Substitutions in a minibinder against a Flavobacteriaceae response regulator receiver domain

The target is a response regulator receiver domain-containing protein from Flavobacteriaceae.

Target sequence: MKKLQQYIVVDDDRTNNLICEYVIKDWDPQARVQLFLEPELALKNIEENHKDFGFPVLLFLDVNMPSMSGWEFLDIFKTFDDDIKKSFVIYILTSSTEDFSREAEEYPFVSGFLSKPLKKKYLENIELEMEAISE

Starting binder sequence: GLEELREEVRELVEEVVEELEAVAKEYGVSEEPLEEVKTFVERFGEFVLGYDEMDEDSARNAIEFARGAAEKMKEWLRSQ

Predicted complex (target, then binder):
């Protein structure tokens, strides 16, 4: 039986958020998707409402956001309670071509780095990785 | 087949843009809200047409998603 999953997308680009929603729901029509244009609101929602989320929660996070970068988002997220943090699987989703080797070491709780736009193949690979771990 | 569905996506983008322009004209909506929703439709269409993993079911889902989004955008635009 497939478990219900919560998806959160944090990106100041409205079009990318809607593309993500389409791709996720095309892959899993039962998915619950929250879209945030403002990273501060996403952090507040996570901290205040995490008990209402299905688990695991997949978070797709952009890096280059004007009010708060994805890295600044993660610096705050890592201060949250452990029961919040362990319920999340985090992927950076970015249009940047930068080398993130240093950031991968600095943020070891980030599961991976993906290029925009979101693709069903990414979701298939993520599901396979999660199934392999839980067996 | 899939190429027929891709052509349907191209036609849908044009149709939705014309519908948004007509709503904006009818309701006296300023250019900025109109350009915002037109940009989304155009970028979403480009994404769908360039999506290498697209199969026929995904294309049908994209058309359905886009039509639902278009109706919400027209409703939003009428309130501007």
């Amino acid at each position: 039986m497939k478990k219900l999953q919560q998806y959160i997308v944090v990106d100041d680009d409205r079009t990318n958020n809607l593309i993500c929603e389409y791709v996720i729901k095309d892959w899993d029509p039962q998915a619950r998707v929250q879209l945030f244009l403002e990273p501060e609101l996403a952090l507040k929602n996570i901290e205040e409402n995490h008990k209402d989320f299905g688990f695991p929660v997949l978070l797709f996070l952009d890096v280059n956001m004007p009010s708060m970068s994805g890295w600044e988002f993660l610096d705050i997220f890592k201060t949250f309670d452990d029961d919040i943090k362990k319920s999340f699987v985090i992927y950076i989703l970015t249009s940047s071509t930068e080398d993130f080797s240093r950031e991968a070491e600095e943020y070891p709780f980030v599961s991976g780095f993906l290029s925009k736009p979101l693709k069903k193949k990414y979701l298939e690979n993520i599901e396979l990785e999660m199934e392999a771990i839980s067996e | 087949g899939l190429e027929e569905l891709r052509e349907e996506v191209r036609e849908l983008v044009e149709e939705v843009v014309e519908e948004l322009e007509a709503v904006a004209k009818e309701y006296g909506v300023s250019e900025e809200p109109l350009e915002e929703v037109k940009t989304f439709v155009e970028r979403f269409g480009e994404f769908v047409l360039g999506y290498d993993e697209m199969d026929e079911d995904s294309a049908r889902n994209a058309i359905e998603f886009a039509r639902g989004a278009a109706e919400k955008m027209k409703e939003w635009l009428r309130s501007q």

All structures and binding effects described here are computed predictions, and none has been measured.

Predicted affinity following R43Q turns out about the same as for the starting design, our first incumbent (the best design so far). Arg43, on the binder's second helix, forms a salt bridge with target Asp13, and it hydrogen-bonds to and rests against target Thr15. Glutamine keeps the Thr15 interactions but, being neutral, gives up the salt bridge. Elsewhere, binder Phe40 trades target Leu18 for Arg14, and binder Tyr51 loses its hydrogen bond to the backbone of target Lys120. The charge pair appears dispensable, but a tie leaves the incumbent in place.

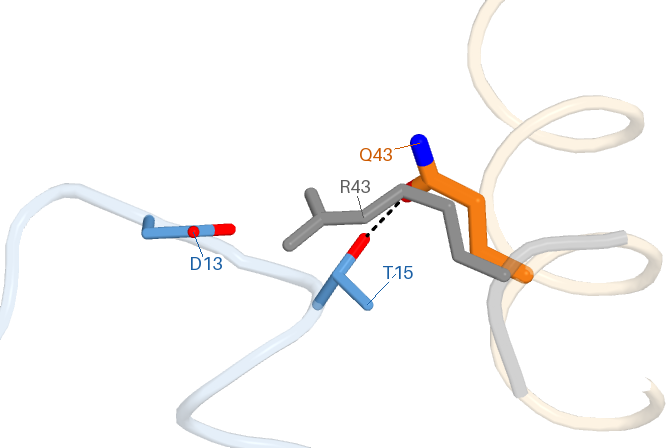
R43Q with target Asp13 and Thr15, showing the old side chain in gray, the new one in orange and target residues in blue. Throughout, dashed lines are the polar contacts of just the one model drawn; the text counts only contacts that most of the models share.

Here E36D keeps predicted binding roughly steady. Glu36, also on the binder's second helix, makes a salt bridge with target Arg14. Aspartate has the same charge but is one methylene shorter, and it holds no lasting contact with the target. Exposed salt bridges compete with water and often add little, which may be why this one is not missed.

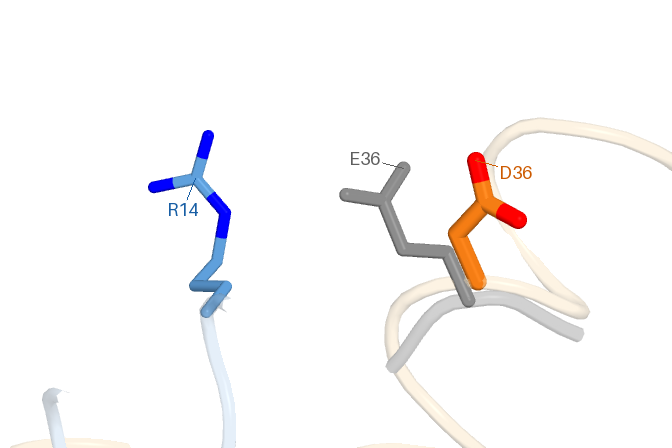
E36D on the binder, shown with target Arg14.

Relative to the incumbent, N61D makes the modelled interaction much weaker. Asn61, on the binder's third helix, lies against target Asp26 and hydrogen-bonds to it. The variant cannot be placed reliably on the target, so its contacts are unknown. A likely cause is that aspartate replaces an amide able to donate a hydrogen bond with a negative charge facing another negative charge.

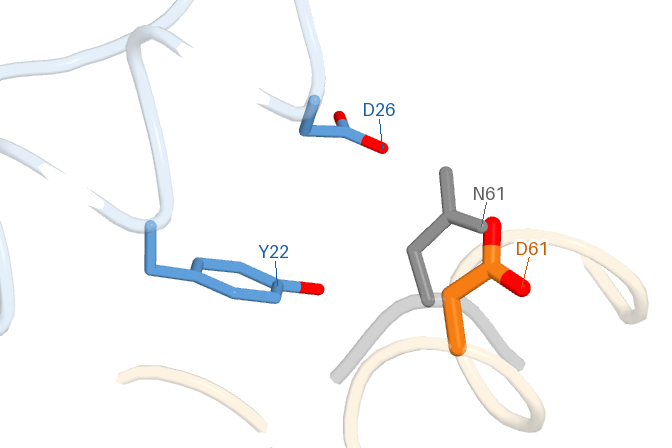
N61D on the binder, shown with target Tyr22 and Asp26.

For Y51F, the predicted direction of binding is steeply downward. Tyr51 sits in the loop between the binder's second and third helices, where it leans on target Lys119 and hydrogen-bonds to the backbone of target Lys120. Phenylalanine lacks only the hydroxyl, yet no trustworthy arrangement of the complex emerges. Losing a polar group here may matter in this particular design, but there are no new contacts to check that against.

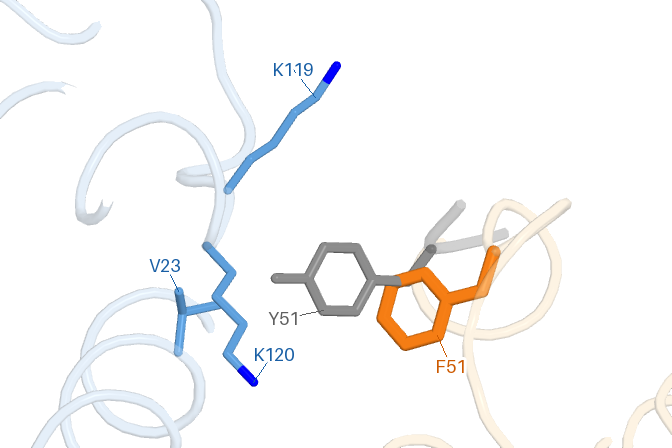
Y51F beside target Val23, Lys119 and Lys120.

Bearing the N61K substitution, the binder is expected to bind the target less strongly. Lysine replaces asparagine's hydrogen bond and close packing at target Asp26 with a salt bridge. Meanwhile, binder Tyr51 and Ser58 both lose their hydrogen bonds to target Lys120. The long, positive side chain may disturb the neighbouring polar network by more than its charge pair repays.

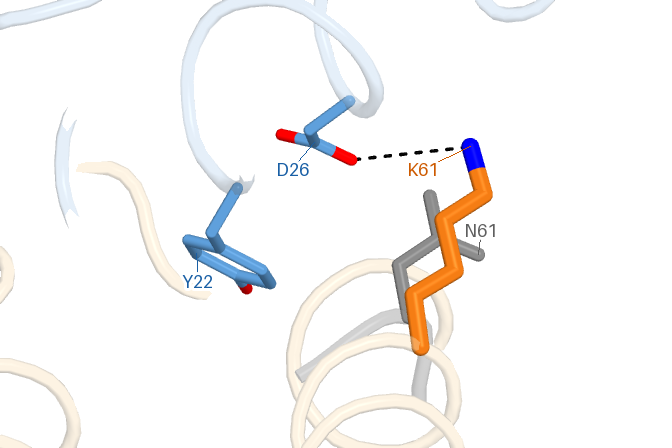
N61K beside target Tyr22 and Asp26.

The F47Y variant is assessed next, and its computed binding is weaker than the incumbent's. Phe47, on the binder's second helix, nestles against a largely hydrophobic patch of target Ile19, Tyr22, Val23 and Pro117. Tyrosine reaches the same residues, but binder Phe44 loses touch with target Ile19. Plausibly the added hydroxyl is costly to bury and nudges the adjacent packing out of place.

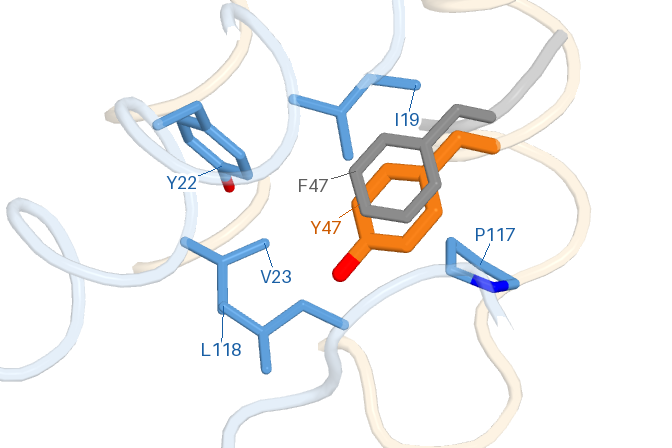
F47Y among target Ile19, Tyr22, Val23, Pro117 and Leu118.

Predicted affinity following F47I turns out far lower. Where the binder's phenylalanine ring covers the target's hydrophobic patch, isoleucine offers a smaller, branched side chain, and the variant has no dependable bound position. Reduced coverage may be more than the starting design can absorb, though that inference applies only to this background.

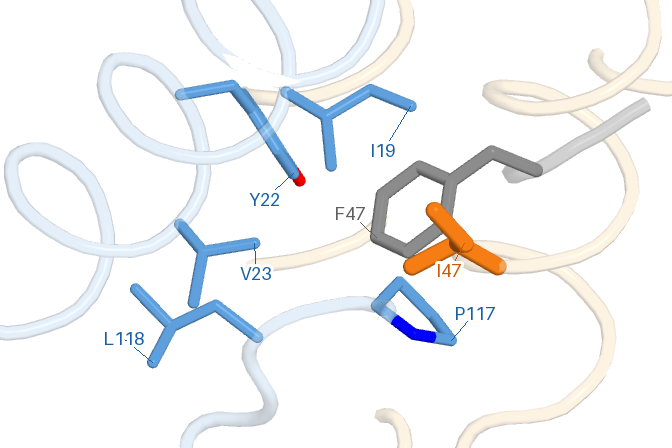
F47I among target Ile19, Tyr22, Val23, Pro117 and Leu118.

Here N61S lowers predicted binding. Serine only grazes target Tyr22 and Asp26, and the hydrogen bond that asparagine makes to Asp26 is gone. Binder Tyr51 picks up contact with target Tyr22 without making up the difference. Together with the aspartate and lysine variants, this suggests that position 61 suits a neutral hydrogen-bond donor with asparagine's reach.

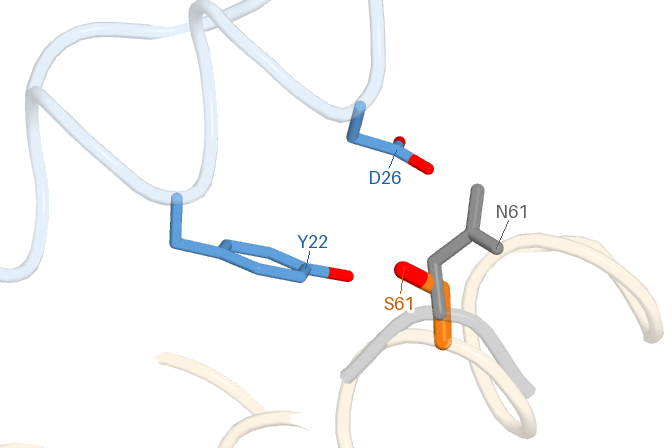
N61S on the binder, shown with target Tyr22 and Asp26.

Relative to the incumbent, R6L makes the modelled interaction much stronger. Position 6 is on the binder's first helix, and neither arginine nor leucine has any persistent contact with the target. The visible change is elsewhere, as binder loop residue Glu53 comes to rest against target Lys120, and that hardly explains so large a gain. Leucine may improve the packing of the binder's own helices and so steady its binding face. R6L is carried forward in the new incumbent.

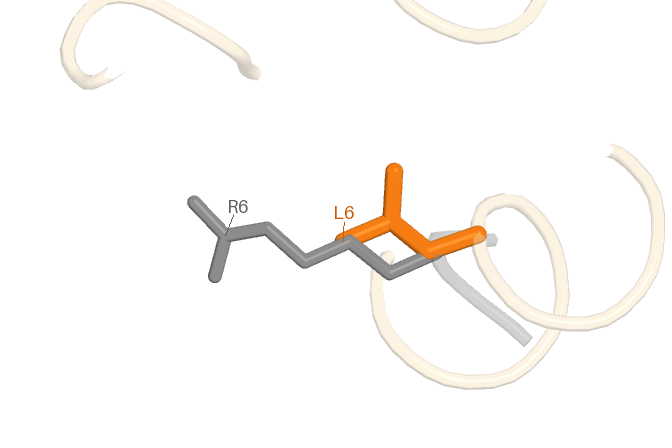
R6L on the binder, with no target residue near enough to be drawn.

With S58H added to that incumbent, predicted binding heads sharply downward. Ser58, on the binder's third helix, makes a backbone hydrogen bond to target Tyr22 and also hydrogen-bonds to target Asp26 and Lys120. The histidine variant gives no reliable picture of the complex. An imidazole ring is probably too bulky for a spot where a small hydroxyl fits between target side chains.

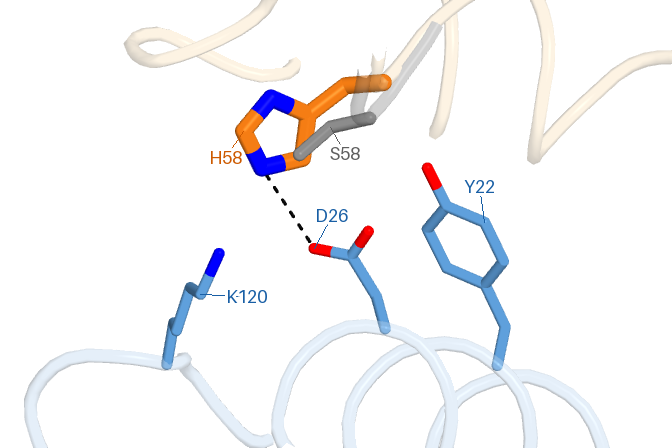
S58H beside target Tyr22, Asp26 and Lys120.

Bearing the F40Q substitution, the binder is expected to bind the target more strongly. Phe40, on the binder's second helix, lies against target Thr15 and Leu18, whereas glutamine lies against target Arg14. A flexible polar side chain may suit this charged part of the site better than an aromatic ring, although no new hydrogen bond from the glutamine appears to account for the gain. This variant becomes the incumbent, now R6L+F40Q.

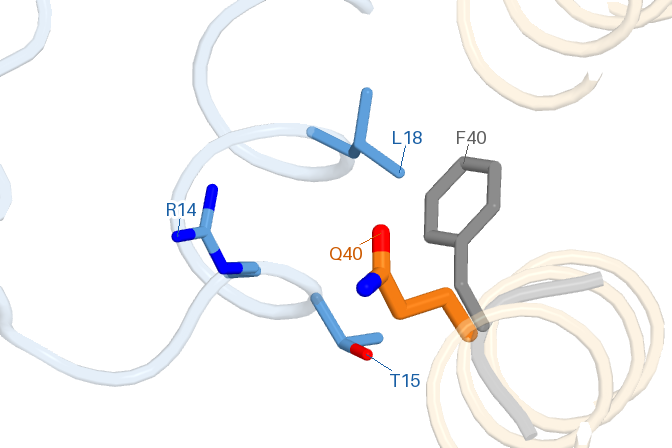
F40Q beside target Arg14, Thr15 and Leu18.

For the E53W variant, computed binding is much weaker than the incumbent's. In the incumbent, binder Glu53 sits against target Lys120 and Lys121 and hydrogen-bonds to their backbone. Tryptophan gives all this up and contacts target Tyr22. The losses spread: binder Tyr51 lets go of target Lys119 and Lys120, and binder Asn61 loses its hydrogen bond to target Asp26. A carboxylate can accept hydrogen bonds from backbone amides and complement nearby lysines, while a bulky indole can do neither, which likely explains the drop.

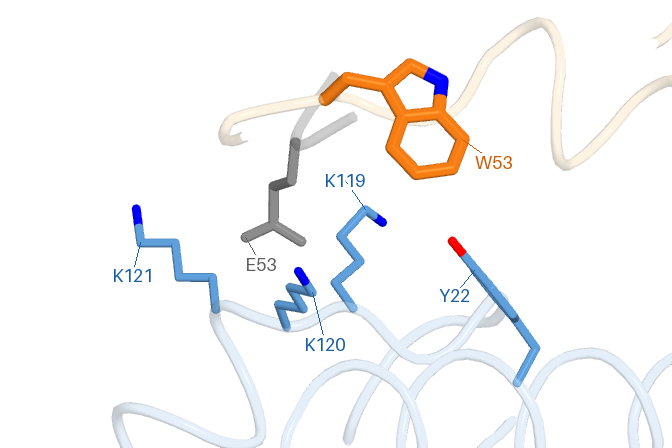
E53W among target Tyr22, Lys119, Lys120 and Lys121.

Predicted affinity following Y51W turns out essentially unchanged. Tyrosine's contact with target Lys119 and its hydrogen bond to the Lys120 backbone give way to tryptophan packing against target Tyr22, Val23 and Lys120. Binder Glu53 takes over the contact with target Lys119. The exchange looks about even, and the incumbent keeps Tyr51.

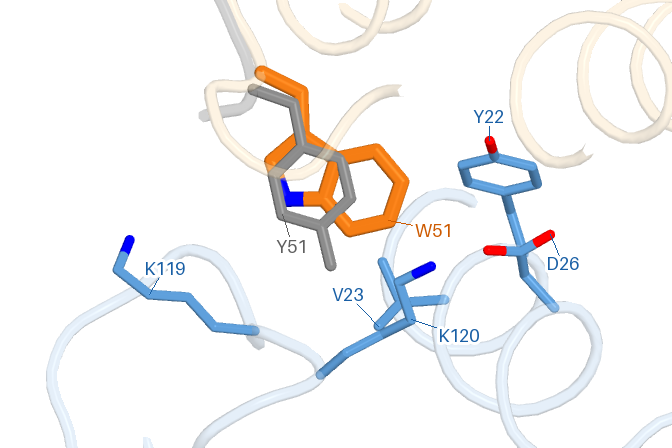
Y51W among target Tyr22, Val23, Asp26, Lys119 and Lys120.

Here E36Y holds predicted binding about level. The incumbent's Glu36 lies along target Arg14 and forms a salt bridge with it, while tyrosine merely brushes that arginine. As with E36D, losing the charge pair has no clear cost, so position 36 seems to contribute little. The substitution is not kept.

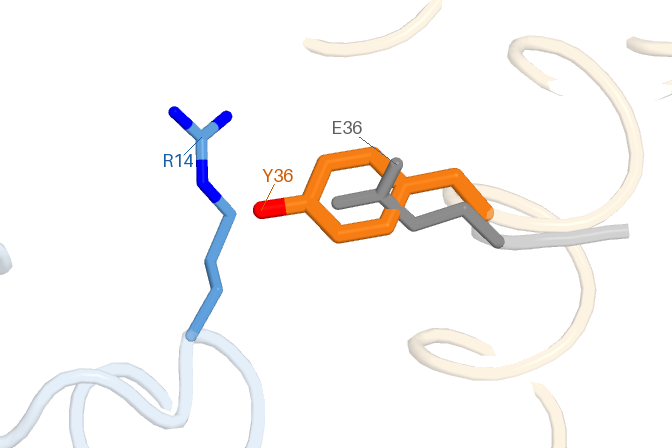
E36Y on the binder, shown with target Arg14.

Relative to the incumbent, W76F makes the modelled interaction neither clearly stronger nor weaker. Position 76 is near the end of the binder's third helix, and neither aromatic side chain stays in contact with the target. Whatever tryptophan does for the fold, phenylalanine apparently does well enough, and the incumbent stands.

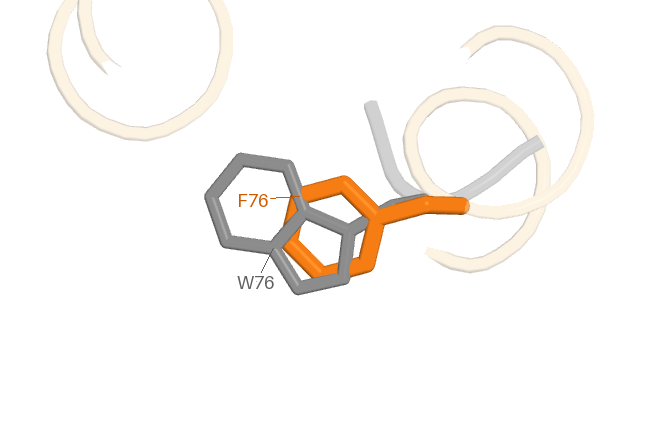
W76F on the binder, with no target residue close enough to show.

For Y51D, predicted binding shows no real movement in either direction. Aspartate keeps no regular contact with the target, so tyrosine's interactions with target Lys119 and Lys120 disappear, and binder Glu53 also loses its hydrogen bond to the target's Lys120 backbone. The contacts do not explain why this costs so little. A negative charge near the target's lysines may compensate, or the incumbent may depend less on position 51 than the starting design in which Y51F is tested. Tyr51 stays.

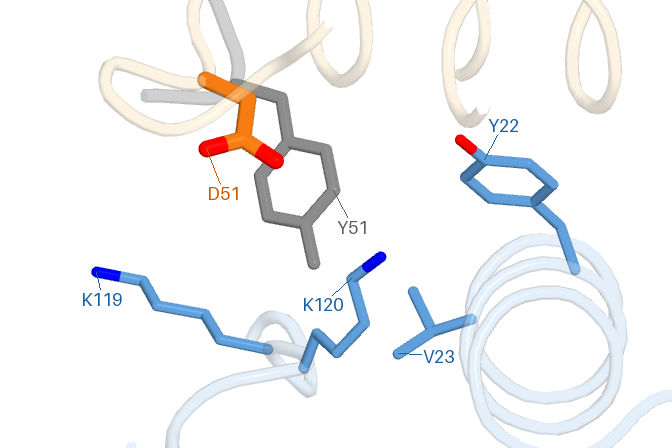
Y51D among target Tyr22, Val23, Lys119 and Lys120.

Bearing the S58V substitution, the binder is expected to bind the target far less strongly. Valine retains the backbone hydrogen bond to target Tyr22, but it has no hydroxyl, and the bonds to target Asp26 and Lys120 vanish. Binder Glu53 also loses its bond to the backbone of target Lys120. Read alongside S58H, this suggests that position 58 needs to be both small and polar.

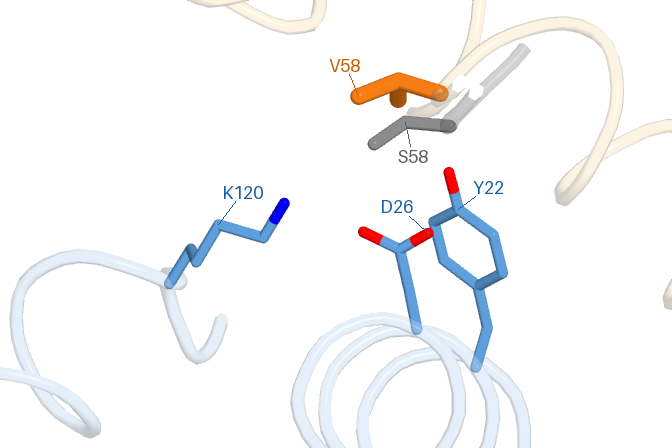
S58V beside target Tyr22, Asp26 and Lys120.

F47I is assessed again, now on the R6L+F40Q background, and its computed binding is on par with the incumbent's. Isoleucine keeps contact with target Ile19 and Pro117 but not with Tyr22 or Val23. Its neighbours fill in: binder Val48 meets target Tyr22, and binder Tyr51 leaves target Lys119 and Lys120 for Val23 and Pro117. Binder Glu53 loses its hydrogen bond to the target's Lys120 backbone. The contrast with the starting design suggests that this background can repack around a smaller residue, though the tolerance cannot be assigned to R6L or F40Q alone. Phe47 is retained.

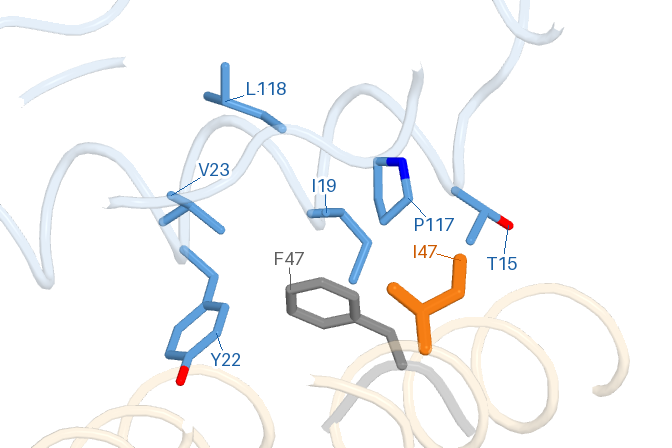
F47I among target Thr15, Ile19, Tyr22, Val23, Pro117 and Leu118.

The best design overall is R6L+F40Q, which has a confidently modelled interface and is predicted to bind far better than the starting design.

Final binder sequence: GLEELLEEVRELVEEVVEELEAVAKEYGVSEEPLEEVKTQVERFGEFVLGYDEMDEDSARNAIEFARGAAEKMKEWLRSQ

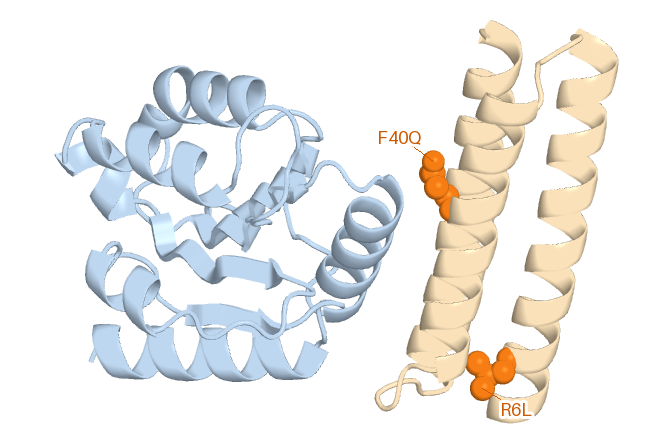
The whole final complex, with the target in pale blue, the binder in pale orange and the side chains changed by R6L+F40Q as orange spheres.

Against this target, the predictions favor a binder that pairs a hydrophobic centre with a closely fitted polar network. Binder Phe44 and Phe47 together cover target Ile19, Tyr22, Val23 and Pro117. Binder Ala62 and Phe65 also meet target Tyr22, with Phe65 extending to target Leu18 and Glu21. Of these binder positions, only 47 is varied. Phenylalanine is the safest choice there, since tyrosine weakens predicted binding and isoleucine is tolerated only in the improved background.

Around target Asp26, Lys120 and Lys121, the predictions favor a small hydroxyl at binder position 58, a neutral amide at 61 and a glutamate at 53 that reaches the target backbone. They argue against histidine or valine at 58, either charge or a shorter side chain at 61, and tryptophan at 53. Binder position 51 is harder to read: phenylalanine is very costly in the starting design, while tryptophan and aspartate are tolerated in the improved one, so tyrosine remains a sensible default.

Near target Asp13 and Arg14 there is more freedom. The salt bridges from binder positions 36 and 43 can each be given up with little predicted effect, and position 40 does better with glutamine than with phenylalanine. Away from the interface, the predictions strongly favor leucine over arginine at binder position 6, so residues that may support the fold deserve attention alongside those that touch the target.